Scientist: The starting design is an antibody Fv against the beta subunit of Nocardia DNA-directed RNA polymerase, or possibly one domain of it.

The target sequence: MQALREYRARQLAGAPPTRGAGSAADTLHSRCAFYRDECGLNARVDPLTERIVVTSGSTLAAVTVPAELAGRARIYMQHRGITVGPIISHPRSSRWTFLVRPDVPTDPAAAAPLFARQVSVIGPGTPIALPSPGPRQAGYRCWVHPPTDGLPSGLVVVRAVCACAPLDRYRPGGERL

The starting Fv: VH: QVQLQQSDAELVKPGASVKISCKASGYDFTDSNMHWVKQKPEQGLEWIGYINTYNGRTKYNEKFKGKATLTADKSSSTAYMQLNSLTSEDSAVYFCKMGSHTYWGQGTTLTVSS VL: DIVMTQSQKFMSTSLGNRVSVTCKASQNVMDNLAWFQQKPGQSPKTLIYSAKYRYSGVPDRFTGSGSGTDFTLTINNVQSEDLAEYFCQQDYGGPHTFGGGTKLEIK

How does it sit?

Colleague: The structures and binding effects here all come from prediction, and none is measured. Numbering is sequential along the heavy chain (HC) and light chain (LC), and residues without either label are the target's.

HC Asp31, Ser32 and Asn33 hydrogen-bond to the target loop from Gly81 to Thr83, while HC Tyr50 meets Thr148 and Asp149 and HC Tyr54 rests on Arg101. LC Tyr49, Ser50, Tyr53, Tyr55 and Ser56 cover a helix bearing Ile75, Gln78 and His79, and LC Asp31 forms a salt bridge with Arg74.

Scientist: Take HC glycine 99 to serine with LC tyrosine 55 to phenylalanine. The glycine grazes Gly81 and the tyrosine packs against His79. What happens?

Colleague: Predicted affinity rises, and this mutant becomes the parent. HC Ser99 packs against Thr83 and hydrogen-bonds to it, while LC Phe55 stays on His79. A small side chain may fill space that glycine leaves empty, but either substitution could be responsible.

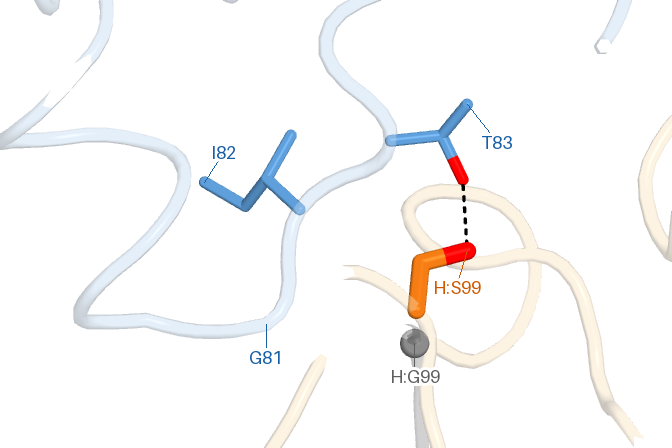
HC glycine 99 to serine beside target Gly81, Ile82 and Thr83, with the old side chain gray, the new one orange and target residues blue. Only one of the repeated predictions is pictured each time, with dashes for its possible hydrogen bonds; the description keeps to bonds found in a majority of the models.

Scientist: What about LC aspartate 31 to glycine, arginine 54 to methionine and phenylalanine 55 to methionine? The aspartate pairs with Arg74, the arginine brushes His79, and the phenylalanine rests on it.

Colleague: Predicted binding is unchanged, so the parent stays. The salt bridge disappears and both methionines only skim His79. New contacts, including HC Tyr103 against Arg80, may compensate.

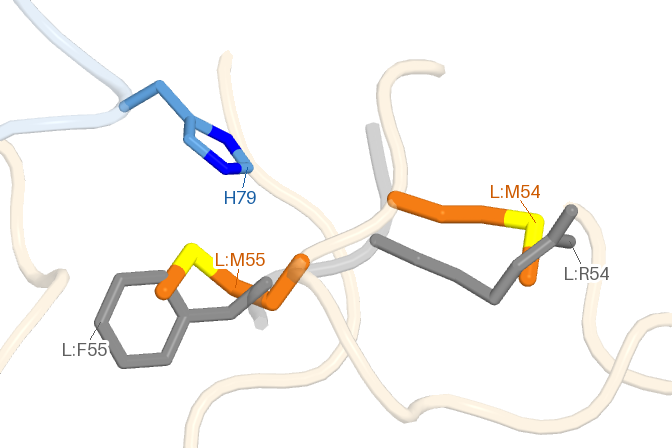
LC phenylalanine 55 and arginine 54, each to methionine, near target His79.

Scientist: And LC glycine 94 to leucine, where the glycine makes no lasting contact?

Colleague: That is predicted to strengthen binding, and it is carried forward. The leucine only brushes Thr148, but HC Lys59 gains a salt bridge and a backbone hydrogen bond with Glu38. The benefit may be indirect, since replacing a flexible glycine can steady a loop.

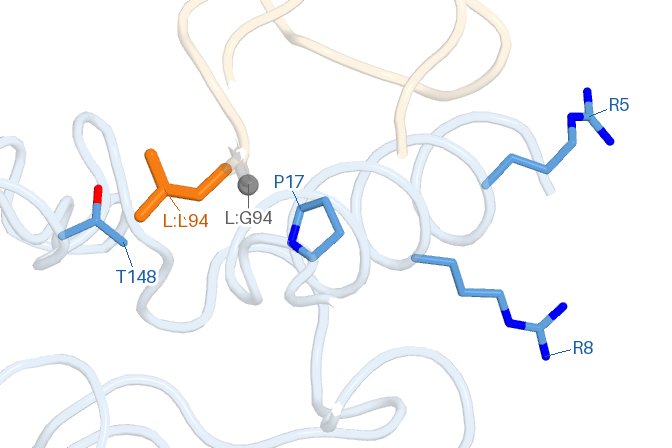
LC glycine 94 to leucine, with target Arg5, Arg8, Pro17 and Thr148.

Scientist: Consider HC aspartate 31 to asparagine, HC serine 32 to threonine and LC glycine 93 to leucine. The aspartate's backbone bonds to Thr83, the serine bonds to the Gly81 backbone, and the glycine grazes Pro17.

Colleague: Predicted affinity holds level, and the parent is kept. HC Asn31 preserves the bonds, as expected when they use the backbone. HC Thr32 trades its hydrogen bond for packing on Gly81, and LC Leu93 still scarcely reaches Pro17.

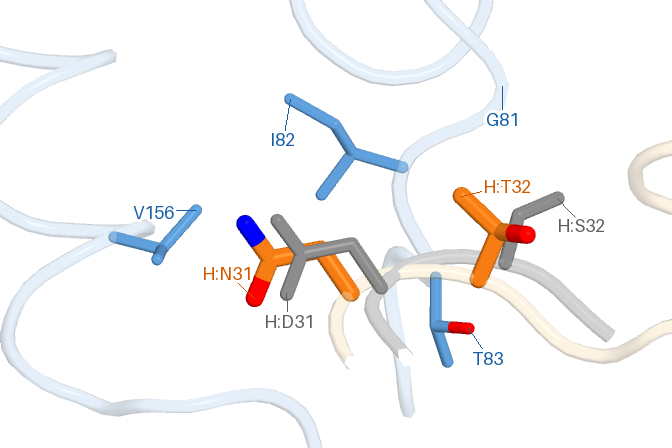
HC aspartate 31 to asparagine and serine 32 to threonine, with target Gly81, Ile82, Thr83 and Val156.

Scientist: Suppose HC aspartate 31 goes to methionine, with HC arginine 57 to asparagine and methionine 98 to glutamine. The arginine bonds to the backbone of Glu38 and Cys39, and the original methionine lies against Gly81.

Colleague: No gain or loss is predicted, so none is adopted. HC Met31 keeps its Thr83 bonds and adds hydrophobic packing on Ile82 and Val156, and HC Gln98 bonds to the Arg80 backbone. The shorter HC Asn57 loses contact, perhaps cancelling those additions.

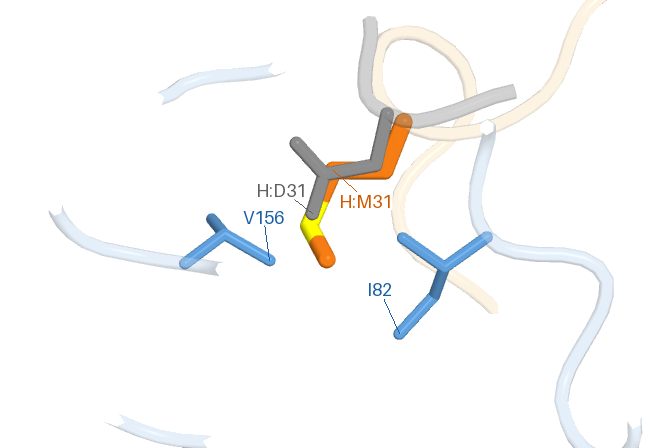
HC aspartate 31 to methionine beside target Ile82 and Val156.

Scientist: How about LC serine 50 to alanine, arginine 54 to phenylalanine and leucine 94 to aspartate? The serine hydrogen-bonds to Gln78, while the other two graze His79 and Thr148, respectively.

Colleague: Predicted binding stays comparable, leaving the parent in place. LC Ala50 cannot make that bond, LC Phe54 barely meets His79, and LC Asp94 brushes Arg19. Position 94 apparently need not be hydrophobic.

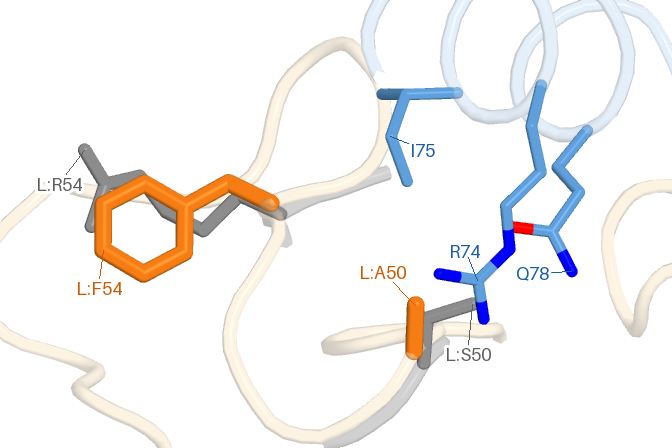
LC serine 50 to alanine and arginine 54 to phenylalanine, with target Arg74, Ile75 and Gln78.

Scientist: Now HC tyrosine 54 to phenylalanine, LC tyrosine 92 to leucine and LC leucine 94 to tyrosine. The original tyrosines pack on Arg101 and on Pro17 and Pro146, respectively, and the leucine skims Thr148.

Colleague: The mutant matches the parent in predicted affinity and is set aside. HC Phe54 still covers Arg101, suggesting the hydroxyl is dispensable. LC Leu92 loses the proline packing, which a hydrogen bond from LC Tyr94 to Asp149 may offset.

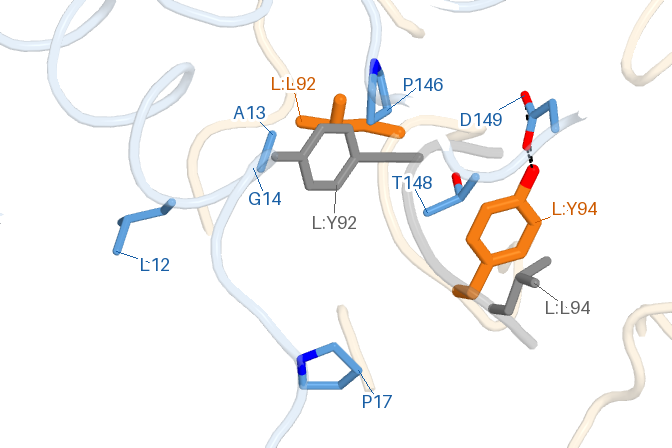
LC tyrosine 92 to leucine and leucine 94 to tyrosine, near target Ala13, Pro17, Pro146, Thr148 and Asp149.

Scientist: HC threonine 102 sits against Gly81. What does a substitution to valine do?

Colleague: Predicted binding is unchanged, as is the parent. Valine has nearly the same shape and packs in the same place, so the hydroxyl probably contributes little.

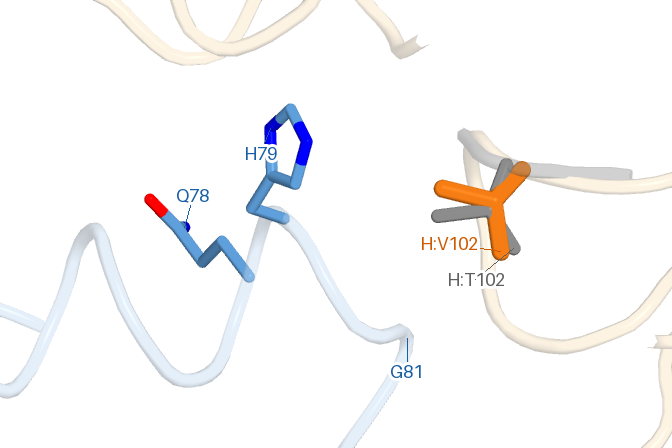
HC threonine 102 to valine beside target Gln78, His79 and Gly81.

Scientist: And LC tyrosine 53 and serine 56, both to glycine? One packs on Ile75 and the other hydrogen-bonds to His79.

Colleague: Predicted affinity hardly moves, and the parent remains. Both interactions vanish, while HC Ser99 engages Thr83 and HC Ser100 meets Gln78. That shift may compensate, or the lost contacts may be worth little.

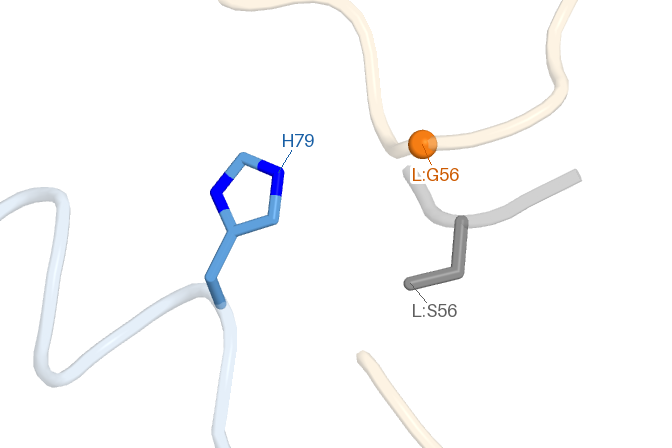
LC serine 56 to glycine near target His79.

Scientist: What about HC serine 100 to glycine? The serine has no stable contact.

Colleague: It is predicted to be neutral and is not kept. The glycine just grazes Gln78, and nearby contacts rearrange. There is presumably little to lose with this side chain.

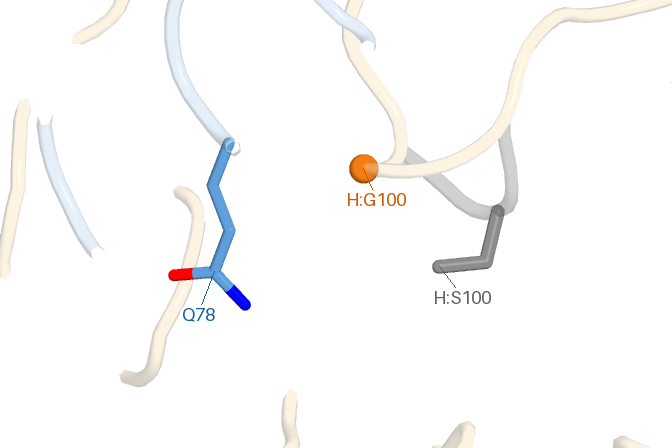
HC serine 100 to glycine near target Gln78, with the old binder overlaid on the new pose.

Scientist: HC Lys59 has a salt bridge and a backbone hydrogen bond with Glu38. How does lysine 59 to histidine fare?

Colleague: Predicted binding is much the same, so lysine stays. Histidine keeps the hydrogen bond without the salt bridge, suggesting the charge pair is not essential.

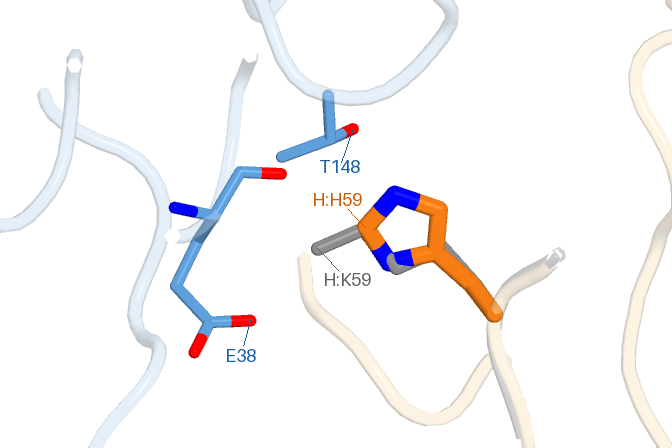
HC lysine 59 to histidine, with target Glu38 and Thr148.

Scientist: Take HC tyrosine 50 to glutamate, tyrosine 54 to methionine and lysine 59 to alanine. These residues bond to the Thr148 backbone, pack on Arg101 and hold Glu38, respectively.

Colleague: Predicted affinity falls sharply, and the parent is retained. HC Glu50 puts a negative charge close to Asp149, HC Ala59 loses Glu38 entirely, and HC Met54 still packs on Arg101. Repulsion plus lost hydrogen bonds is a plausible cause, though no substitution is isolated.

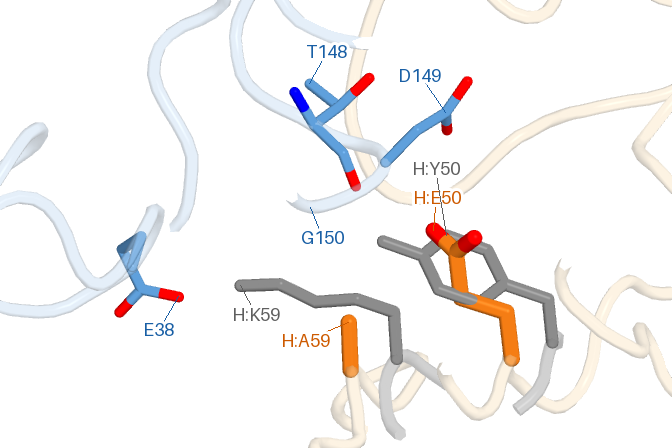
HC tyrosine 50 to glutamate and lysine 59 to alanine, with target Glu38, Thr148, Asp149 and Gly150.

Scientist: What of HC histidine 101 to threonine, LC asparagine 28 to tyrosine and LC asparagine 32 to threonine? The histidine packs on Gln78 and bonds to its backbone, LC Asn28 has no regular partner, and LC Asn32 brushes Arg74 and His145.

Colleague: Predicted binding is neither improved nor reduced, so the parent stands. HC Thr101 scarcely reaches Gln78 and LC Thr32 loses touch. New packing by LC Tyr28 on Ala13 and LC Met30 on Val144 may balance that.

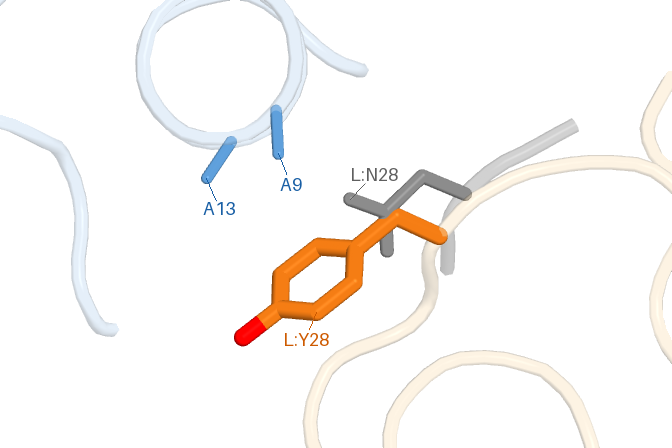
LC asparagine 28 to tyrosine near target Ala9 and Ala13.

Scientist: Consider HC threonine 102 to alanine, LC methionine 30 to leucine and LC histidine 96 to asparagine. The threonine rests on Gly81, the methionine grazes Trp143, and the histidine makes no consistent contact.

Colleague: Predicted binding is improved, making this the new parent. LC Leu30 packs on Gln11, HC Ala102 only skims Gly81, and LC Asn96 stays off the target. The less flexible leucine may fit better, but LC Ser56 also loses its His79 bond, and the contacts do not settle which substitution helps.

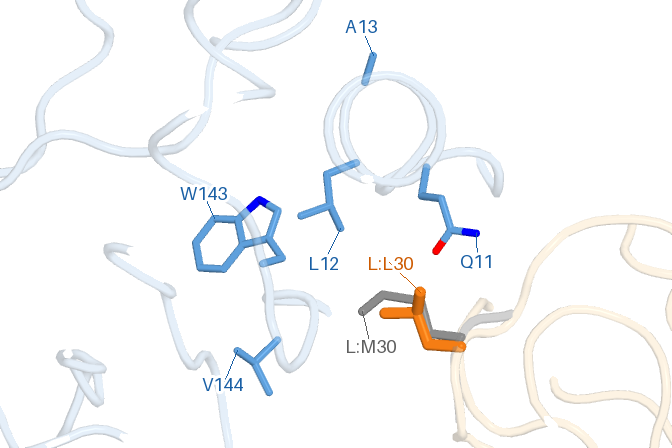
LC methionine 30 to leucine, with target Gln11, Leu12, Ala13, Trp143 and Val144.

Scientist: And HC tyrosine 54 and methionine 98, both to glutamate? They pack on Arg101 and Gly81, respectively.

Colleague: The pair is predicted to weaken binding greatly and is dropped. The model cannot place the mutant reliably, so its contacts are unknown. Since phenylalanine at 54 and glutamine at 98 are tolerated in other mutants, the cost may lie in burying charge at either packing site.

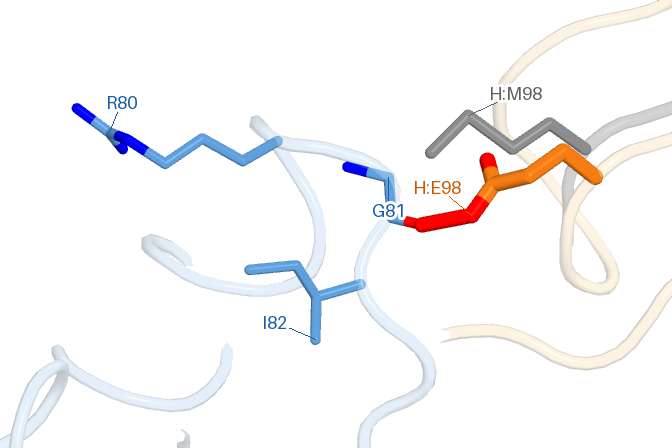
HC methionine 98 to glutamate, with target Arg80, Gly81 and Ile82.

Scientist: Framework residue LC Tyr49 packs on Ile75, Gln78 and His79 and hydrogen-bonds to His79. What follows from tyrosine 49 to alanine?

Colleague: Predicted affinity is essentially unchanged, and the tyrosine stays. Alanine only brushes Gln78, and HC His101 lets go of that residue too. HC Ser99 and Ser100 pick up contacts with Thr83 and Gln78, but that hardly explains tolerating so large a loss.

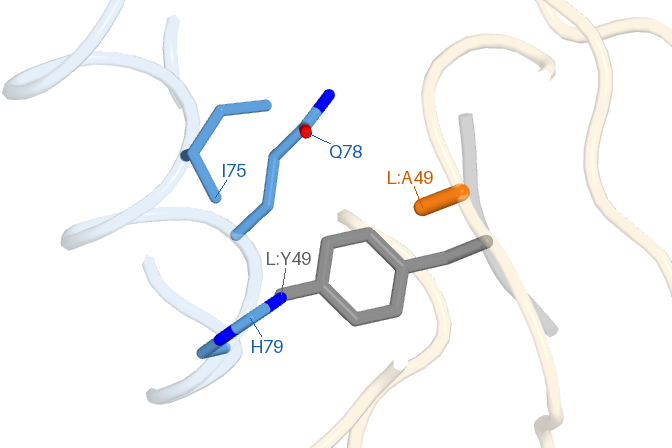
LC tyrosine 49 to alanine beside target Ile75, Gln78 and His79.

Scientist: What about HC serine 99 to alanine? In this parent, the serine packs on Gly81.

Colleague: Predicted binding is unchanged, so serine remains. Alanine packs there too, suggesting a small side chain suffices without the hydroxyl.

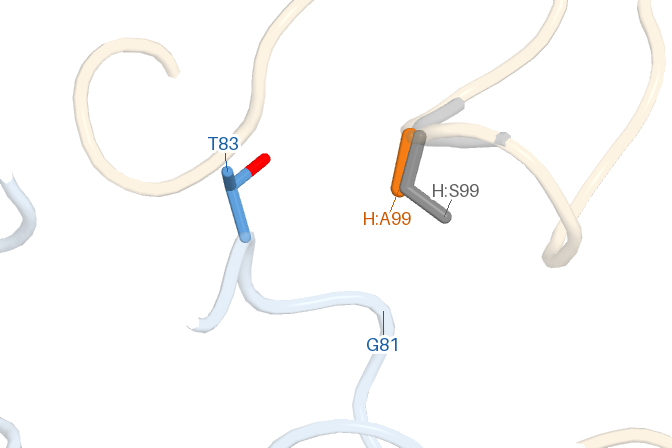
HC serine 99 to alanine near target Gly81 and Thr83.

Scientist: Which design is best overall?

Colleague: The current parent, with HC Ser99 and Ala102 and LC Leu30, Phe55, Leu94 and Asn96. Its interface is confidently modelled, and its predicted binding is far stronger than the starting design's.

Its sequence: VH: QVQLQQSDAELVKPGASVKISCKASGYDFTDSNMHWVKQKPEQGLEWIGYINTYNGRTKYNEKFKGKATLTADKSSSTAYMQLNSLTSEDSAVYFCKMSSHAYWGQGTTLTVSS VL: DIVMTQSQKFMSTSLGNRVSVTCKASQNVLDNLAWFQQKPGQSPKTLIYSAKYRFSGVPDRFTGSGSGTDFTLTINNVQSEDLAEYFCQQDYGLPNTFGGGTKLEIK

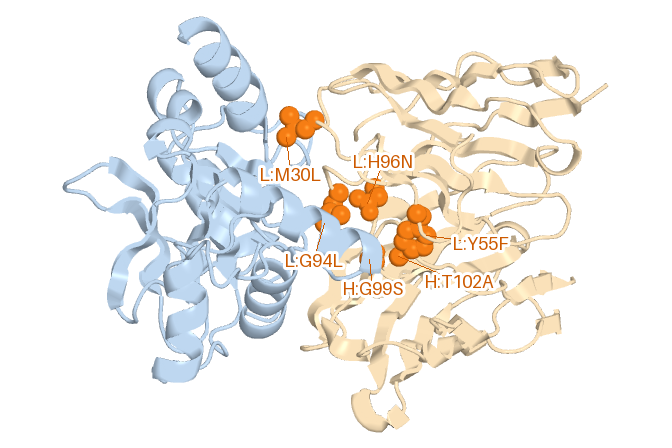
The final complex, with the target pale blue, the binder pale orange and side chains that differ from the start as orange spheres.

Scientist: So what does this target want from a binder?

Colleague: The predictions favor hydrogen bonds from HC 31 to 33 onto the loop from Gly81 to Thr83, with an uncharged residue at HC 98 and a small one at HC 99. They favor tyrosine at HC 50 against Thr148 and Asp149, an aromatic at HC 54 on Arg101, and hydrogen-bond donors at HC 57 and 59 facing Glu38.

The clearest single predicted gain is leucine replacing glycine at LC 94, while leucine at LC 30 helps only as part of a group so far as these mutants show. The light chain's contacts along the helix from Arg74 to His79 are forgiving. Avoid glutamate at HC 50 beside Asp149, especially with the hold on Glu38 removed, and avoid glutamates together at HC 54 and 98.